User: The target is a bacterial archease domain-containing protein: MDKDNIDYKIIDHTADIGLEVYGKSKEELFLNAARGMFFLITDTQLIPARNKNRKYYTVNSNASNIEDLLVAWLSELLFIHATEFVIFDDYEIHSLTEQMIKSRAGAIKIKGSPYQVVREIKAITYHNLRIFQDRTGRWQANIVFDI

The starting design is a 94-residue minibinder: MKSREAVRALVEDMRRVYRYIEEKVEDEDPKRAIRVYIRVFYYWEQKARGVLKRDRPKREIKELIREIDEVENLEEVREKYIELEEIFEEAAEN

The two are predicted to dock like this:
Amino acid sequence: MDKDNIDYKIIDHTADIGLEVYGKSKEELFLNAARGMFFLITDTQLIPARNKNRKYYTVNSNASNIEDLLVAWLSELLFIHATEFVIFDDYEIHSLTEQMIKSRAGAIKIKGSPYQVVREIKAITYHNLRIFQDRTGRWQANIVFDI
Amino acid sequence: MKSREAVRALVEDMRRVYRYIEEKVEDEDPKRAIRVYIRVFYYWEQKARGVLKRDRPKREIKELIREIDEVENLEEVREKYIELEEIFEEAAEN
């Protein structure tokens, strides 16, 4: 901390947190966004285990563009997490266009699992959200969440 | 689906989800139910962005979002959900 001569001080914001997400394809980008979001929720990298008592959900979304679609899809996952008290750790994207995603996602109950909710995510925001290919041809998105 | 119909479908989804939380979560843990209602309230705001075209109902919903973080009991939750439903119903008629 610089104590000598400051004209202002940055106050920590507890209202948001962000991810920088990558993928070799749009599908991989979406999968990594979901994995990152649940990493923020649990502070744990979730790896699917074949013998877990997992429930599968159909998670489909539509939107007018790919950025809105990502928000819609993540919002569905977050909604199920909130209402069913589950953590998603297994994802299958069956179809992805600029306006539509059809997917299947597997989740485990939080109660009785080794995982804990360490951060509450309230919403996915549209703040500077863009999905684009970088100079190397890799897909990228920067996602800001309300906490 | 027409804008008017999309808003009404959203209201019906809201009522169904509210009833689900009321029936399945409140009985076990009312304090947890309040947190779930608050998080789901943000979900309805996100859904509204894809359905509502006018600025006024969007501003009204954002004001409710600021208020929902301050609720402390189920009665206050119900009041905010009634207000949200009223905003959607009015938007569907105009």

Where does it sit?

Reply: All structures and outcomes here are computed predictions, not measurements. The binder's first two helices cover a helical stretch of the target bearing Glu76, Phe79 and Glu84, along with Phe85 in a loop. The site extends to the target's strand residues Lys122, Ala123 and Asp146.

User: How would binding shift if the binder took on V36L and D69W?

Reply: It is predicted to weaken sharply. Binder Val36, in helix 2, rests against target Thr83 and Phe85, while Asp69, in helix 3, forms a salt bridge with target Lys122. The candidate cannot be placed reliably. Losing that charge pair may hurt, though the larger leucine could also contribute. The start remains the working design.

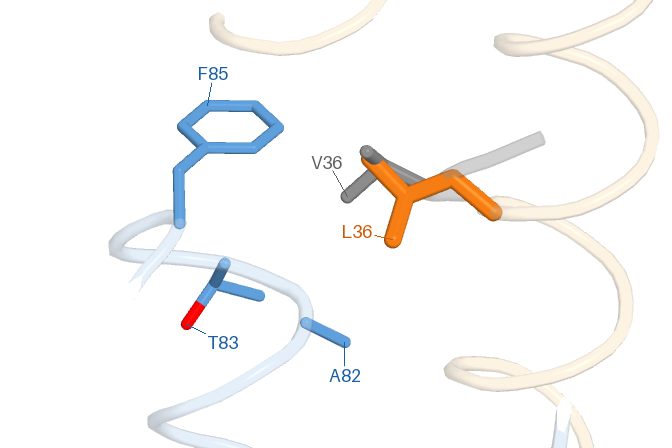
V36L near target Ala82, Thr83 and Phe85, with the old side chain gray, the new orange and target residues blue. Here and below, any dashes link polar atoms that lie close in one sampled model; the discussion ignores those that don't recur across predictions.

User: What is the net effect of R32E?

Reply: A predicted gain in binding, so it joins the working design. Arg32, in helix 2, leans on target Phe85; glutamate finds no lasting partner. Elsewhere, binder Lys24 gains a salt bridge with target Glu84 and binder Glu28 meets Phe85, while binder Arg39 loses its hydrogen bond to target His81. The benefit may therefore be indirect.

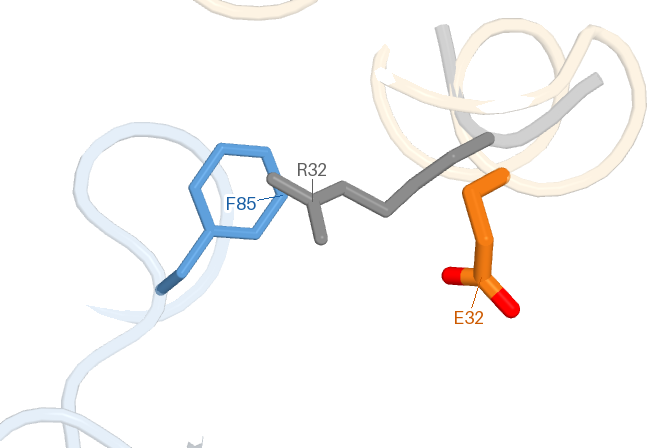
R32E beside target Phe85.

User: Does a candidate with Y42R and Q46M outperform the working design?

Reply: Yes, by a wide predicted margin, and both helix 2 mutations carry forward. Arg42 keeps tyrosine's contacts with target Lys122 and Ala123 and adds a salt bridge to target Asp146. Met46 trades glutamine's hydrogen bond to the target's Ile124 backbone for packing against Ala72. Charge pairing and nonpolar contact plausibly outweigh the accompanying loss of bonds to target Glu84, but neither mutation can be credited alone.

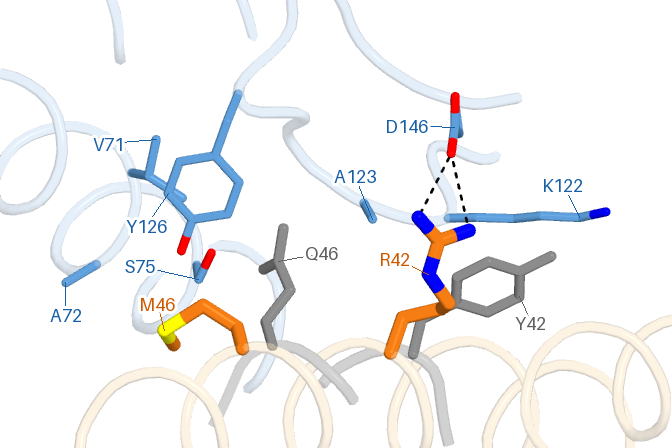
Y42R and Q46M among target Ala72, Lys122, Ala123 and Asp146.

User: R39D with R42P: keep or toss?

Reply: Toss; predicted binding is far worse, with no dependable placement. Binder Arg39 normally lies against target Ala82 and Ile121, which short aspartate may not reach. Proline cannot pair with target Asp146 and probably distorts helix 2.

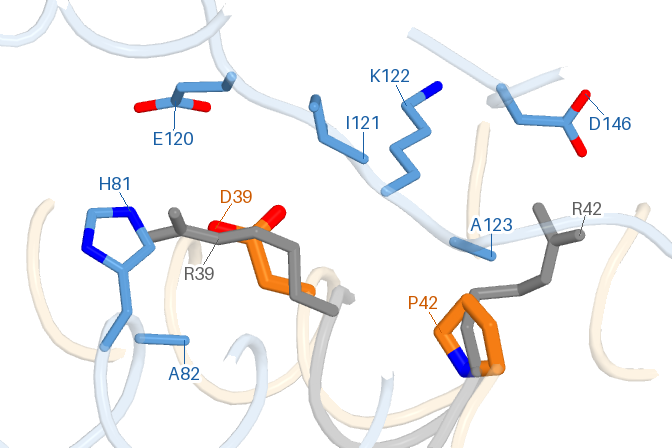
R39D and R42P laid onto the earlier pose, near target Ala82, Ile121 and Asp146.

User: Should Y43I be considered a downgrade?

Reply: Yes, a large predicted one. Tyr43, in helix 2, contacts target Ser75, Glu76 and Phe79 and hydrogen-bonds to Glu76. With isoleucine, no convincing complex emerges, suggesting that hydrophobicity alone cannot replace the ring and its hydroxyl.

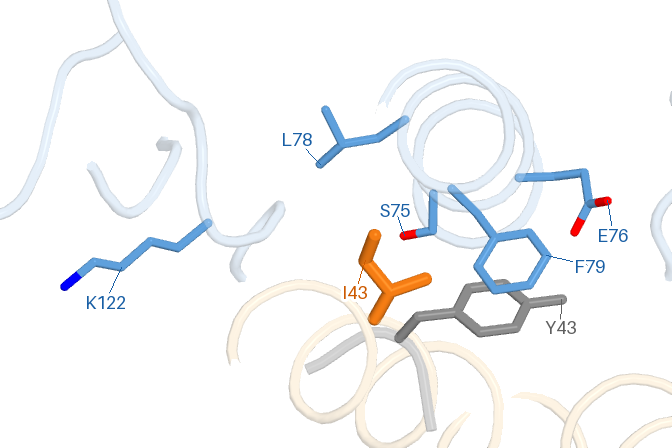
Y43I near target Ser75, Glu76 and Phe79.

User: How would binding shift with I38A and R39E?

Reply: It is expected to weaken greatly. In helix 2, Ile38 touches target Lys122, and Arg39 touches target Ala82 and Ile121. The candidate's position is uncertain. Alanine offers less packing surface, and glutamate may be repelled by target Glu120, but their effects cannot be separated.

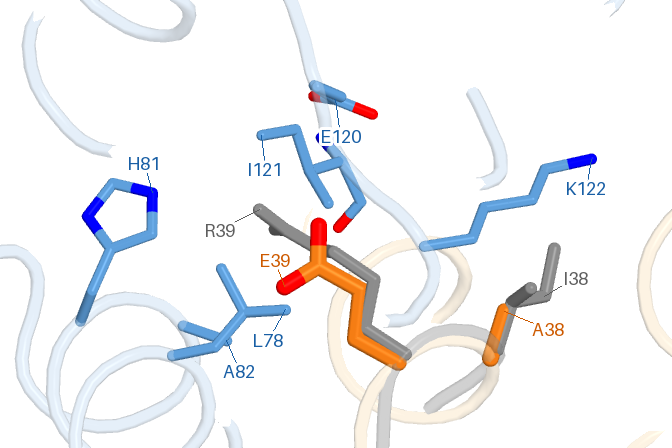
I38A and R39E laid onto the earlier pose, near target Ala82, Glu120, Ile121 and Lys122.

User: What is the net effect of Y43E?

Reply: A heavy loss in predicted binding, without a trustworthy docked arrangement. The mutation removes the ring lying against target Phe79 and puts a negative charge where tyrosine bonds to target Glu76. Repulsion may contribute, but since isoleucine also fares badly, losing tyrosine's fit is the likelier shared cause.

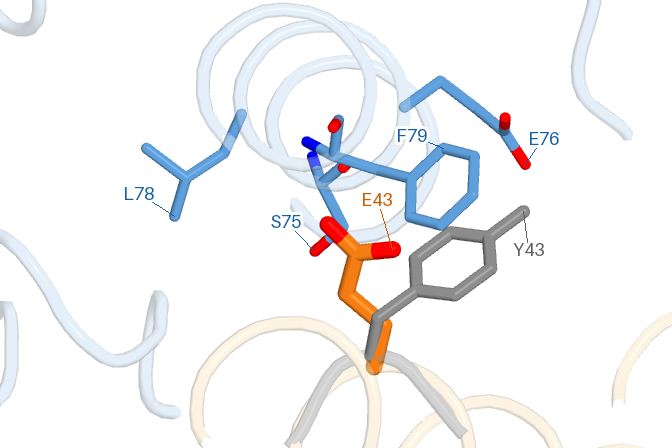
Y43E laid onto the earlier pose, near target Ser75, Glu76 and Phe79.

User: Is it fair to say E28L with G50Q outperforms the working design?

Reply: Yes, predicted binding improves, and both carry forward. Neither old residue has a consistent target partner in the working design. Leu28, in a binder loop, now nestles against target Phe85, a good nonpolar match. Gln50, in helix 2, hydrogen-bonds to the backbone of target Asn62, using reach that glycine lacks. Binder Tyr20 also regains its hydrogen bond to target Glu84. Either mutation, or both, could be responsible.

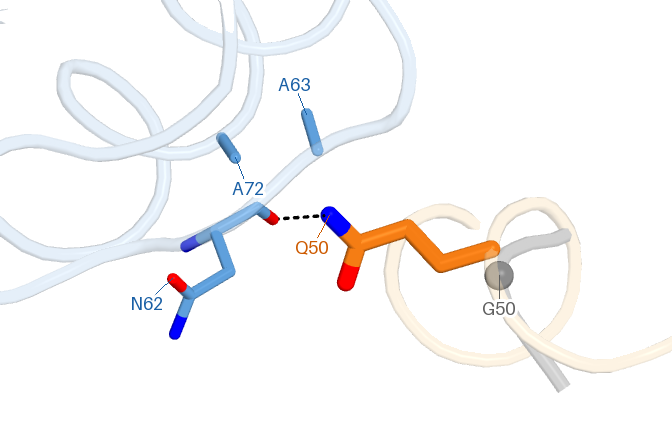
G50Q near target Asn62, Ala63 and Ala72.

User: R39A with L84M: keep or toss?

Reply: Toss; modelled binding worsens. Binder Arg39 spans target Ala82, Ile121 and Lys122, whereas alanine only grazes Ala82. Binder position 84, in helix 4, has no lasting target contact with either side chain, so shortening Arg39 is the more likely cause.

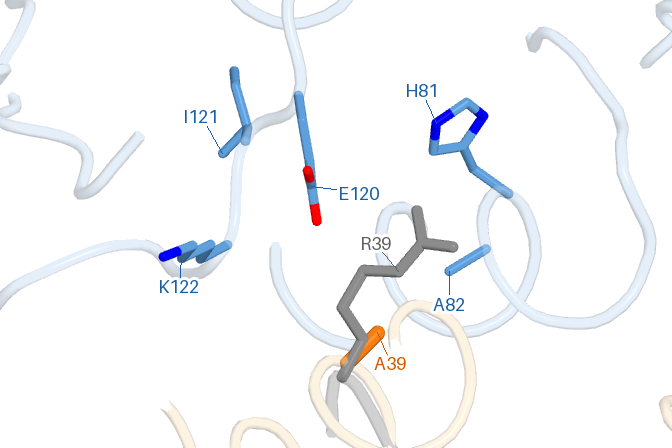
R39A near target Ala82, Ile121 and Lys122.

User: Would V11I with V40A be a downgrade?

Reply: Yes, binding is predicted to fall. Val40, in helix 2, sits against target Phe79, which alanine scarcely reaches. Binder Ile21 picks up contact with that ring, apparently without compensating. Position 11, in helix 1, stays off the interface.

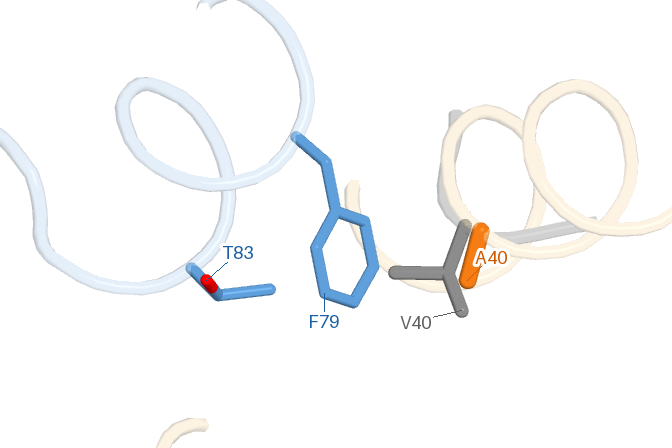
V40A beside target Phe79 and Thr83.

User: How would binding shift with V17I?

Reply: It is predicted to stay about the same. At this helix 1 position, valine and isoleucine both meet target Phe79, so the extra carbon seems tolerated without benefit. The working design keeps valine.

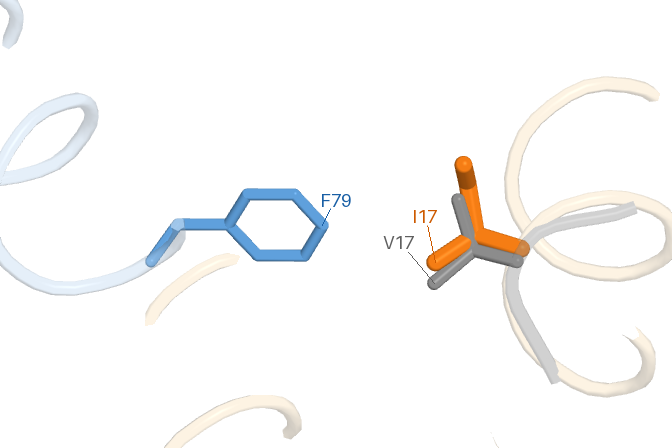
V17I beside target Phe79.

User: What is the net effect of V36I and D69E?

Reply: Essentially none on predicted binding, so neither is adopted. Binder Val36 by now only brushes target Ala82 and Phe85; isoleucine makes fuller contact with Phe85. Binder Glu69 preserves the salt bridge to target Lys122, suggesting that either acidic side chain serves.

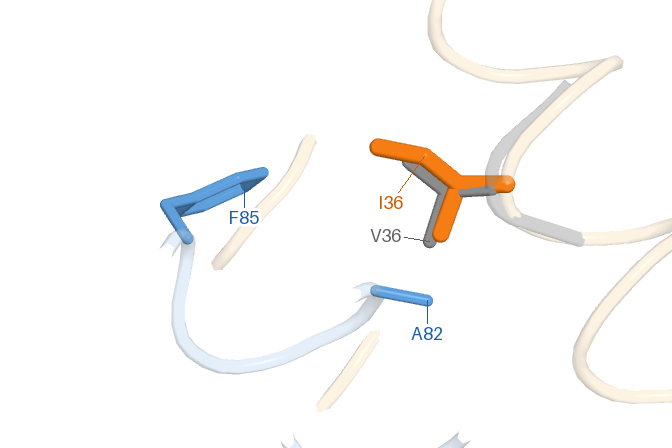
V36I beside target Ala82 and Phe85.

User: Does V17I with V40A outperform the working design?

Reply: No, it is predicted to underperform. Binder Ile17 maintains contact with target Phe79, but Ala40 largely gives it up. Because V17I alone is neutral, this points to V40A, and to a need for nonpolar bulk against that ring.

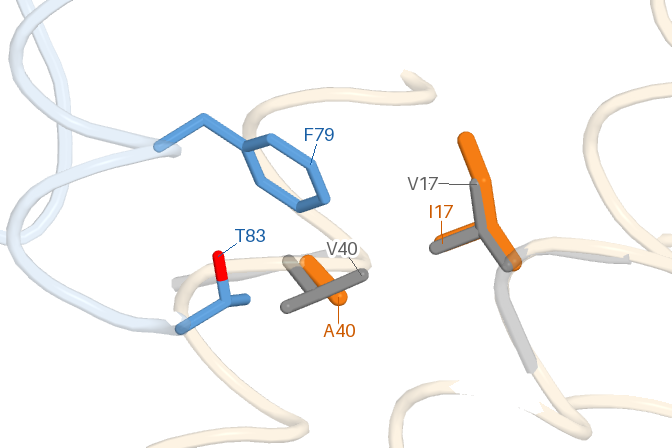
V17I and V40A near target Phe79 and Thr83.

User: V11I with Y18R: keep or toss?

Reply: Either; computed binding hardly changes, and the working design stays as it is. Neither helix 1 position holds a target contact before or after. This also fits V40A being the costly half of its pairing with V11I.

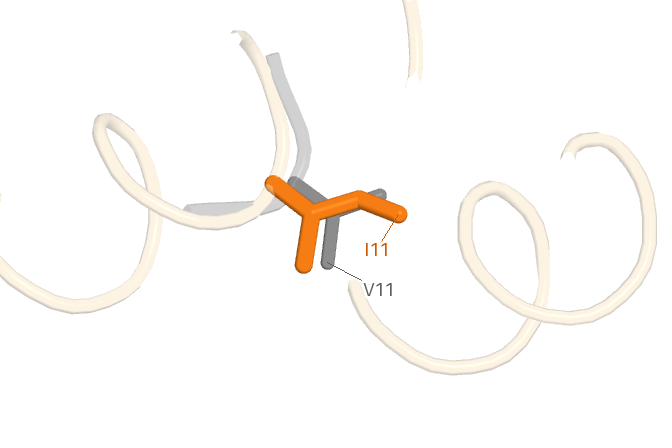
V11I, with no target residue close enough to draw.

User: Should R8E with R39A count as a downgrade?

Reply: Yes, a severe one in the predictions. Binder Ala39 again loses target Ile121 and Lys122 and only skims Ala82. Position 8, in helix 1, engages the target in neither form, though binder Tyr20 and Lys24 lose packing against target Glu84. The contacts do not clearly explain why this falls further than R39A with L84M.

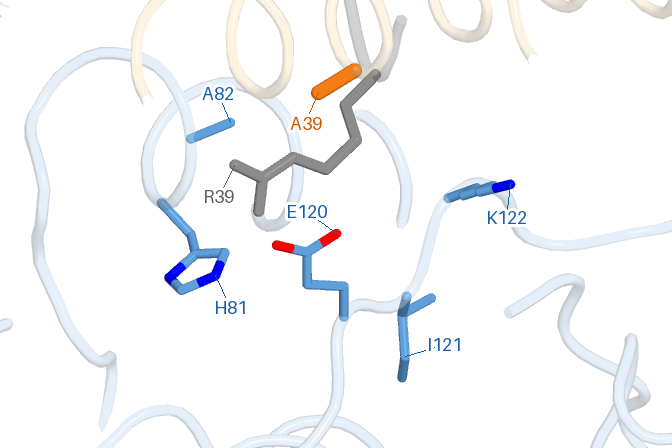
R39A among target His81, Ala82, Ile121 and Lys122.

User: How would binding shift with V36I and R59E?

Reply: No real shift is expected, and neither is retained. Binder Ile36 again turns a glancing contact with target Phe85 into a fuller one, without evident reward. Position 59, in helix 3, has no regular target partner with either charge.

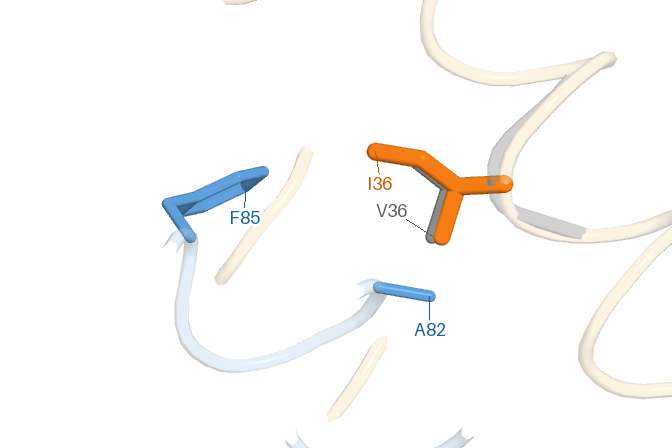
V36I near target Ala82 and Phe85.

User: Which design comes out best overall?

Reply: The one carrying E28L, R32E, Y42R, Q46M and G50Q, predicted to bind far better than the start: MKSREAVRALVEDMRRVYRYIEEKVEDLDPKEAIRVYIRVFRYWEMKARQVLKRDRPKREIKELIREIDEVENLEEVREKYIELEEIFEEAAEN

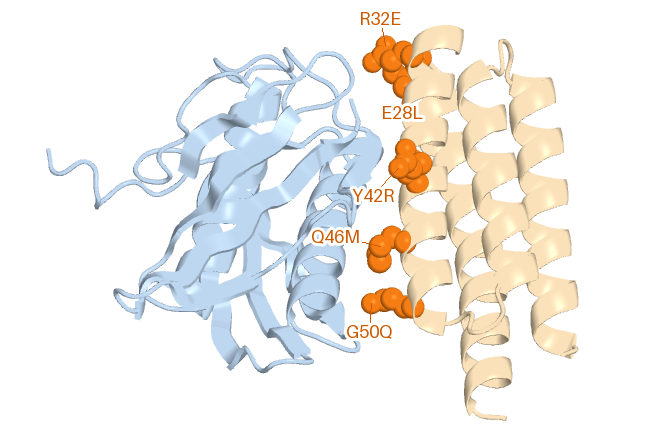
The whole final complex, with the target pale blue, the binder pale orange and side chains that differ from the start as orange spheres.

User: What does this target want from a binder?

Reply: The predictions favor an interface carried by binder helix 2: Tyr43 for ring packing and a hydrogen bond to target Glu76, Val40 for nonpolar bulk against target Phe79, and long Arg39 across target Ala82, Ile121 and Lys122. They also favor complementary charges, with binder Arg42 facing target Asp146 and an acid at binder position 69 facing target Lys122.

The favored design adds nonpolar Met46 and Leu28 against target Ala72 and Phe85, and polar Gln50 at the target's Asn62 backbone, although these, like Arg42, arrive in paired mutations. Binder Glu32 seems to help indirectly, and positions 17 and 36 accept valine or isoleucine.

The predictions argue against replacing binder Tyr43 or shrinking Val40 and, on evidence from paired mutations, against a short or acidic residue at 39, proline within helix 2, or losing the acid at 69.